Designing a nanobody against CheY

The target is chemotaxis protein CheY from Verrucomicrobiota: MSSPRTILLTDDEPHIRKFIGLVLRQFDQPRILEAADGAIAVQLYAQEKPDLVLLDVNMPNLDGLQALAQIKQHDPDALVVMLTSLANRHTVEECLRLGAADYIRKDTPRDELTARFQEIISDCFGEQPVPPV

The starting nanobody, numbered sequentially along its chain, is: QVQLQESGGGLVQAGGSLRLSCAASGTRRRFRLRGWYRQAPGKEREFVATIFFSGFTLYADSVKGRFTISRDNAKNTVYLQMNSLKPEDTAVYYCAVSKSLGEEPDYWGQGTQVTVSS

Every structure here is a prediction, and each verdict on binding is computed from those structures rather than measured.

What does Phe56Tyr do to the binder's CDR2, where the phenylalanine lies against the target's Arg89, Glu93 and Leu96? The mutation is predicted to be neutral, so the start remains the working design. Tyrosine hydrogen-bonds to target Glu93 and trades Arg89 for Tyr103. The retained ring may matter more than the added hydroxyl.

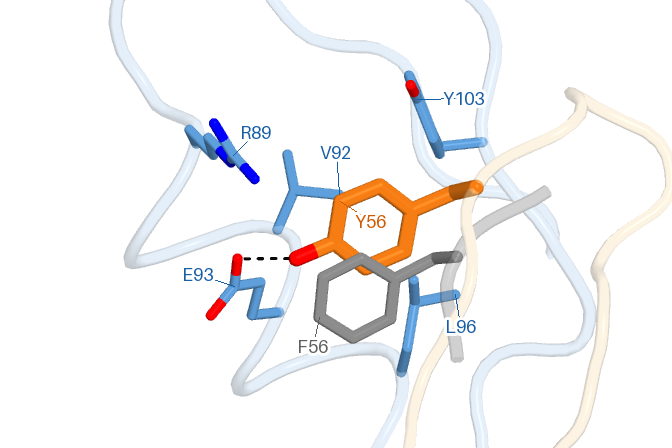
Phe56Tyr near target Arg89, Glu93, Leu96 and Tyr103, with the old side chain gray, the new one orange and target residues blue. Dashes in these pictures mark polar contacts in a single prediction; only those that persist from model to model count as bonds in the text.

How does Phe52Ile/Gly102Asp fare, when Phe52 touches the target's Leu96, Ala101 and Asp102, and Gly102 in CDR3 has no steady partner? This mutant is predicted to bind better and becomes the working design. The pose shifts: Ile52 meets target Leu96, Asp102 and Tyr103, and the binder's new aspartate forms a salt bridge with Arg97. Binder Thr57 and Leu101 gain backbone hydrogen bonds to target Arg89 and Leu96. Either mutation could be responsible.

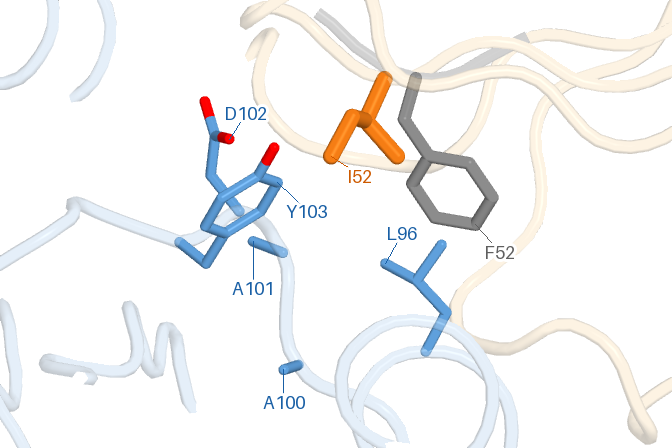
Phe52Ile beside target Leu96, Asp102 and Tyr103.

What follows from Leu58Val/Asp102Asn, with Leu58 resting on target Glu93 and the binder's Asp102 paired with Arg97? The score is essentially unchanged, and neither mutation is kept. Valine still reaches Glu93, while asparagine hydrogen-bonds to the backbone of Arg97, perhaps compensating for the lost salt bridge.

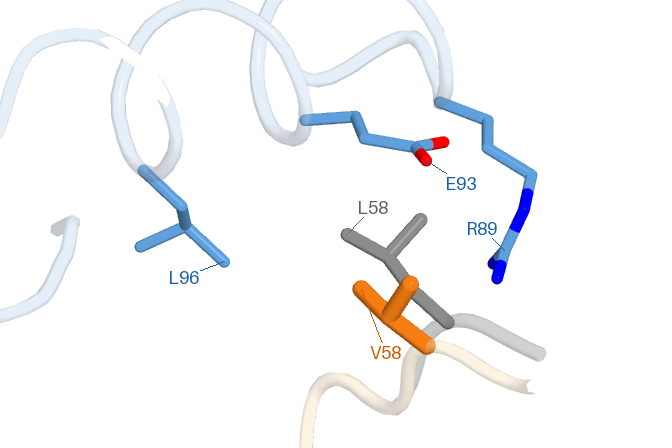
Leu58Val beside target Arg89, Glu93 and Leu96.

In CDR1, Phe31 leans on the target's Ile120 and Asp123, so what does Phe31Leu bring? The mutant is superior by the score and is carried forward. Leucine keeps both partners, adds target Leu79 and makes a backbone hydrogen bond to Asp123. A smaller hydrophobic side chain probably lets the loop settle closer.

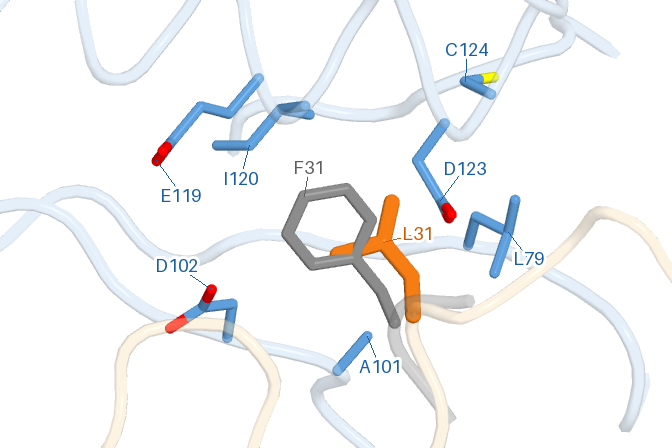
Phe31Leu among target Leu79, Ile120 and Asp123.

What about Phe56Met/Lys99Arg, where Phe56 now covers target Arg89, Val92, Leu96 and Tyr103, and Lys99 touches Pro76 and forms a salt bridge with Asp77? A much weaker binder is expected, and the pair is dropped. Arginine preserves that bridge, but methionine misses Leu96, and the binder's Asp102 loses its bridge to target Arg97. Removing the ring is a plausible cause, though two positions change together.

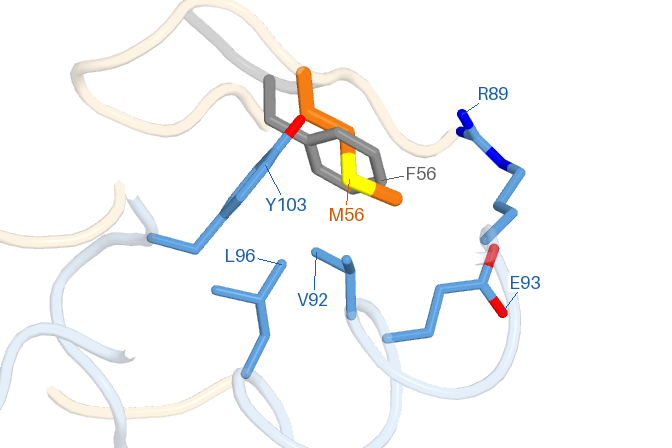
Phe56Met near target Arg89, Val92, Leu96 and Tyr103.

How does Arg28Asn affect a residue that hydrogen-bonds to the backbone of target Cys124? It is predicted to be deleterious, so arginine stays. Asparagine finds no lasting contact, possibly because it is too short.

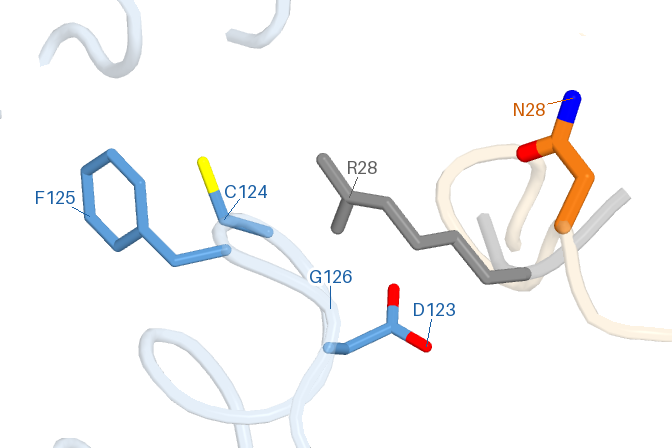
Arg28Asn near target Asp123 and Cys124.

What comes of Phe53Leu/Lys99Arg, given that Phe53 sits against the target's Glu119, Ile120 and Asp123, and Lys99 against Pro76 and Asp77? The pair is predicted to be beneficial, and both mutations join the working design. Leucine retains Glu119 and Ile120, and arginine maintains the salt bridge to Asp77. With no new contacts, neither the reason nor the credit is clear, but arginine at 99 is evidently tolerable in the model.

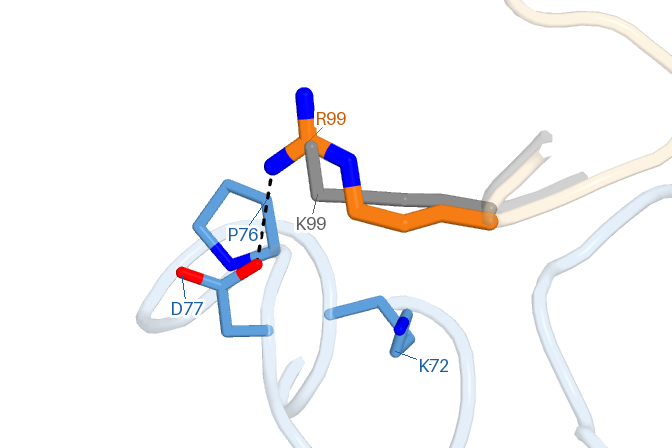
Lys99Arg beside target Lys72, Pro76 and Asp77.

Thr57 makes a backbone hydrogen bond to target Arg89 and Leu58 touches Glu93, so how does Thr57Pro/Leu58Thr compare? It is far inferior by the score and is set aside. The hydrogen bond survives, but Thr58 only grazes the target, and binder Arg99 slips off Pro76. Proline may strain the backbone, or the shorter residue at 58 may give too little support.

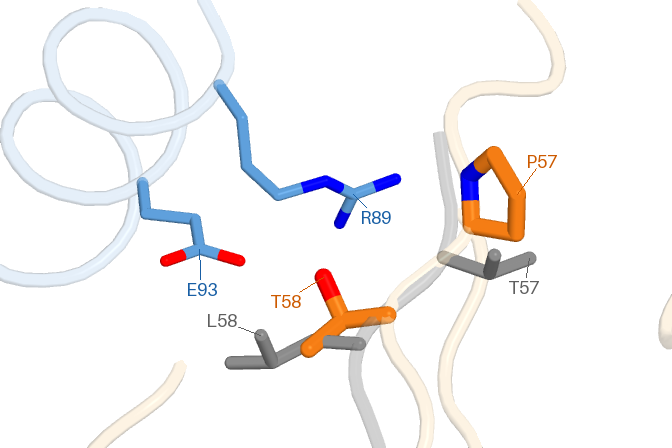
Thr57Pro/Leu58Thr near target Arg89 and Glu93.

What happens with Leu53Ser/Phe56Val, which alters the contact with target Glu119 and Ile120 along with the ring over Val92, Leu96 and Tyr103? The mutant is predicted to bind far worse and is discarded. Its position on the target cannot be modelled reliably. Shrinking both side chains presumably removes too much hydrophobic surface.

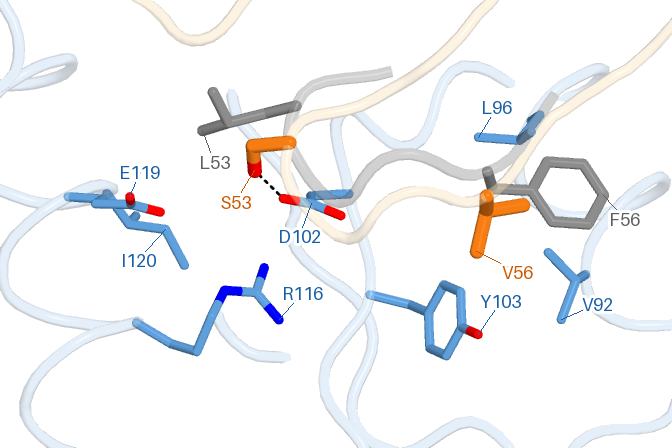
Leu53Ser/Phe56Val with target Val92, Leu96, Tyr103, Glu119 and Ile120.

How does Leu31Tyr/Leu58Gly perform, with Leu31 nestled against target Ala101, Ile120 and Asp123, and Leu58 against Glu93? It is expected to be a weaker binder, so both leucines remain. Tyr31 holds no stable contact, Gly58 merely brushes target Arg89, and binder Arg30 replaces Arg32 in a salt bridge with Asp77. Tyrosine may be too bulky, although the missing side chain at 58 could also contribute.

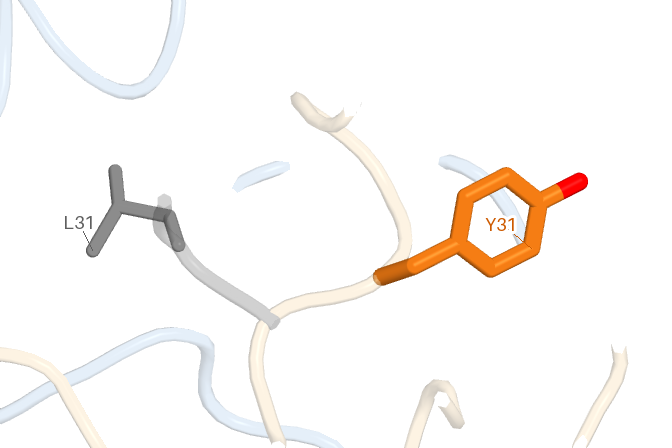
Leu31Tyr, with the old binder laid onto the new pose and no target residue close enough to draw.

What is the effect of Leu33Pro, at a residue that only skims target Ala100? The mutation is predicted to be strongly deleterious and is not kept. Proline has no regular contact, but so small a loss hardly explains the result. Its rigid ring and missing backbone NH may distort the base of CDR1.

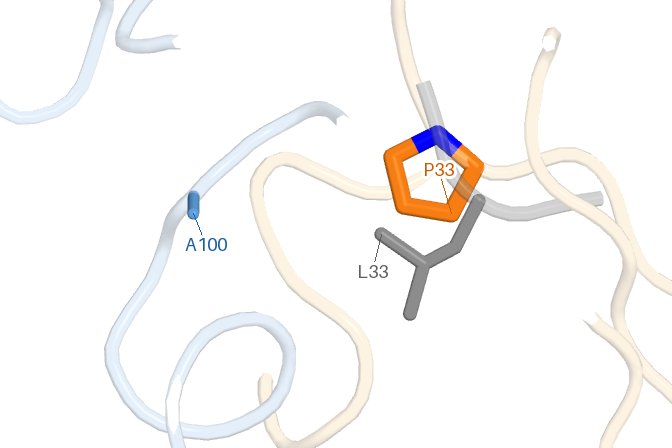
Leu33Pro near target Ala100.

What does Ser54Asp/Leu101Phe do, when Ser54 hydrogen-bonds to the target's Asp102 and Leu101 lies along Leu96 and Arg97? The mutant ranks far inferior by the score, with no trustworthy placement, and is dropped. Aspartate facing aspartate would be repulsive, and phenylalanine might crowd the backbone hydrogen bond to target Leu96. These possibilities cannot be separated.

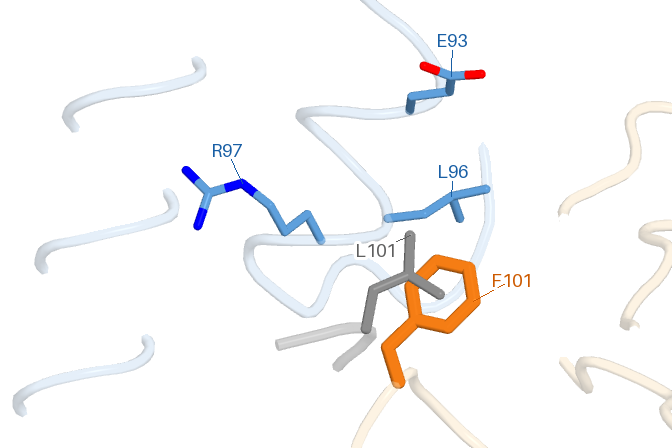
Leu101Phe beside target Glu93, Leu96 and Arg97.

How does Phe56Leu fare alone, replacing the ring that spans target Arg89, Val92, Leu96 and Tyr103? Predicted binding is much worse, and phenylalanine stays. Leucine reaches only Val92 and Tyr103. Together with the tyrosine, methionine and valine mutants, this suggests that the patch needs a broad aromatic face, and that hydrophobicity alone is insufficient.

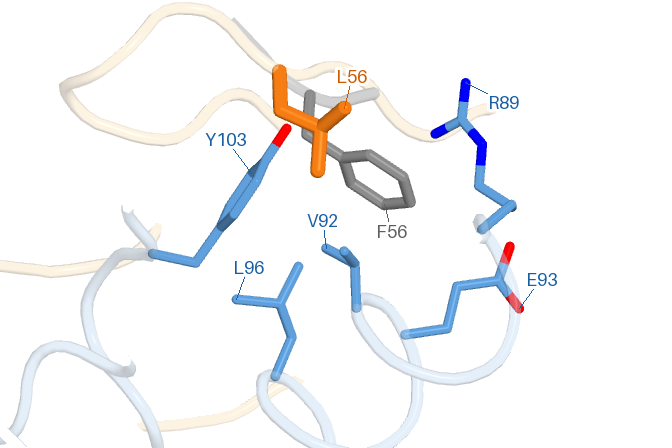
Phe56Leu near target Arg89, Val92, Leu96 and Tyr103.

What about Asp106Ala, at a CDR3 position with no consistent target contact? A stronger binder is expected, and alanine enters the working design. It makes no steady contact either, so the contacts offer no explanation. Removing a negative charge might suit the many acidic residues at this site, or alter the loop's shape.

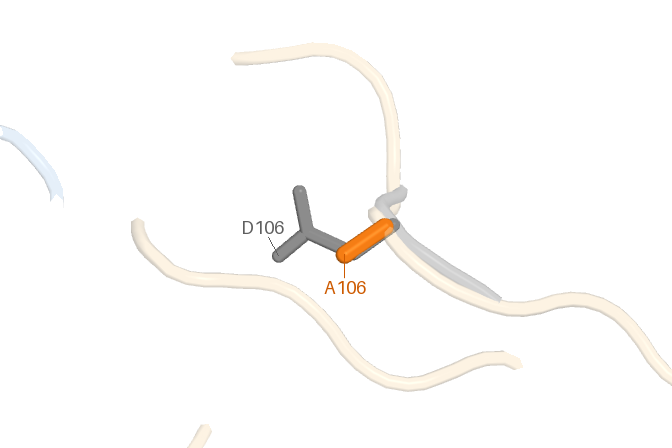
Asp106Ala, with no target residue close enough to draw.

How does Arg28Asn behave in this background, where arginine just brushes target Asp123, Gly126 and Glu127? It is again predicted to bind worse and is left out. Asparagine grazes Cys124, while binder Leu31 loses its packing against target Ala101 and Asp123. Arginine's length and positive charge may help position CDR1 beside this acidic stretch.

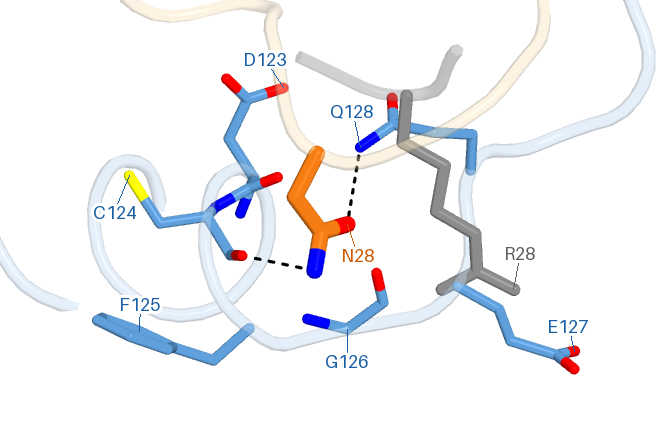
Arg28Asn near target Asp123, Cys124, Gly126 and Glu127.

Ser100 lightly touches the target from Leu96 to Gly99, so what does Ser100Asp do? It is predicted to be highly deleterious, leaving no dependable model of the complex, and serine is retained. A larger, charged side chain may fit poorly against the backbone carbonyls at this helix end.

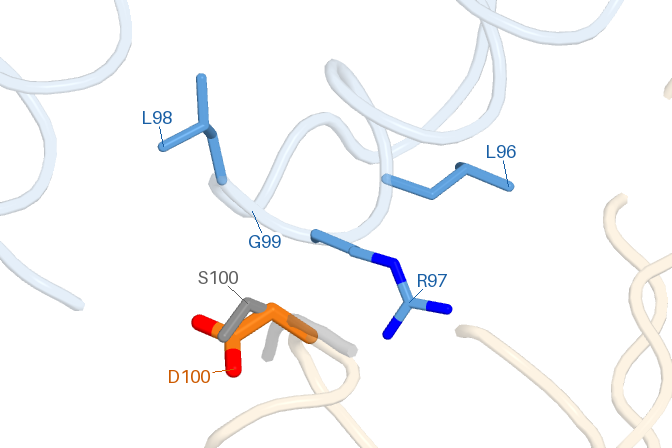
Ser100Asp beside target Leu96, Arg97, Leu98 and Gly99.

What results from Arg28Asn/Ser98Val, with Arg28 at the fringe of target Asp123, Gly126 and Glu127, and Ser98 lacking a steady partner? The mutant is expected to be a far weaker binder and is not adopted. Asn28 scarcely reaches Asp123, Val98 has no stable contact, and binder Thr57, Asn73 and Leu101 lose hydrogen bonds to the target. The drop exceeds that of Arg28Asn alone, suggesting that valine adds harm, perhaps by reshaping CDR3.

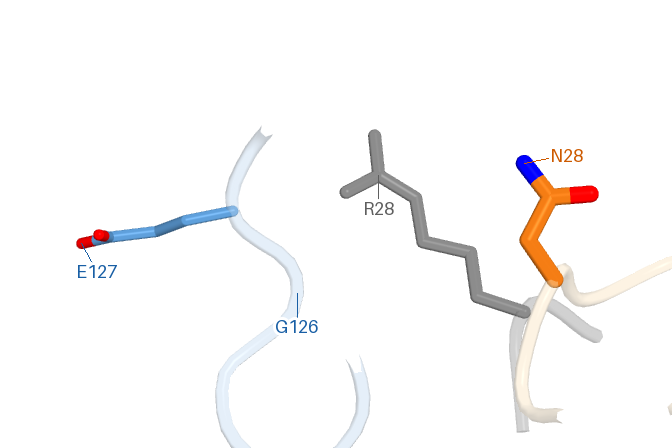
Arg28Asn near target Gly126 and Glu127.

The best design carries Phe31Leu/Phe52Ile/Phe53Leu/Lys99Arg/Gly102Asp/Asp106Ala. It has a confidently modelled interface and is predicted to bind far better than the start. Its sequence is: QVQLQESGGGLVQAGGSLRLSCAASGTRRRLRLRGWYRQAPGKEREFVATIILSGFTLYADSVKGRFTISRDNAKNTVYLQMNSLKPEDTAVYYCAVSRSLDEEPAYWGQGTQVTVSS

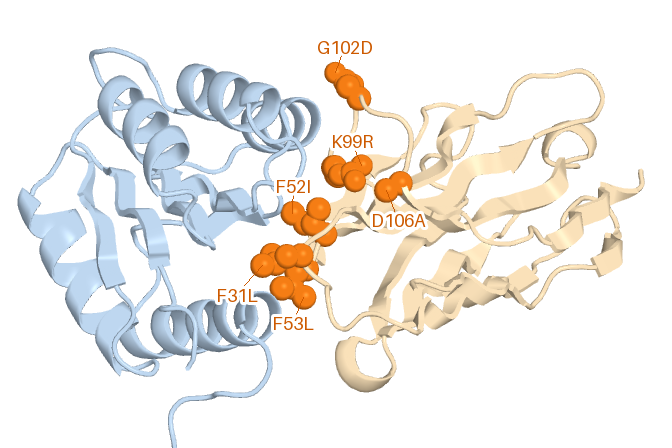
The final complex, with the target pale blue, the binder pale orange and side chains that differ from the start as orange spheres.

For this target, the predictions favor an aromatic ring at binder position 56 over the target's Val92, Leu96 and Tyr103. They favor medium-sized aliphatic residues nearby: leucine at 31 against Ile120, with Ile52, Leu53, Leu58 and Leu101 less individually tested. Around these, the favored design sets binder Arg29 against target Asp123, Arg32 and Arg99 against Asp77, and Ser54 against Asp102. Target Arg97 is met by the binder's own Asp102, though asparagine appears acceptable. Arginine at 28, serines at 98 and 100, and alanine at 106 are preferred despite little direct contact.

The predictions argue against a nonaromatic residue at 56, asparagine at 28, proline at 33 and aspartate at 100. On evidence from paired mutations only, they also discourage tyrosine at 31, serine at 53, aspartate at 54, proline at 57, threonine or glycine at 58, valine at 98 and phenylalanine at 101.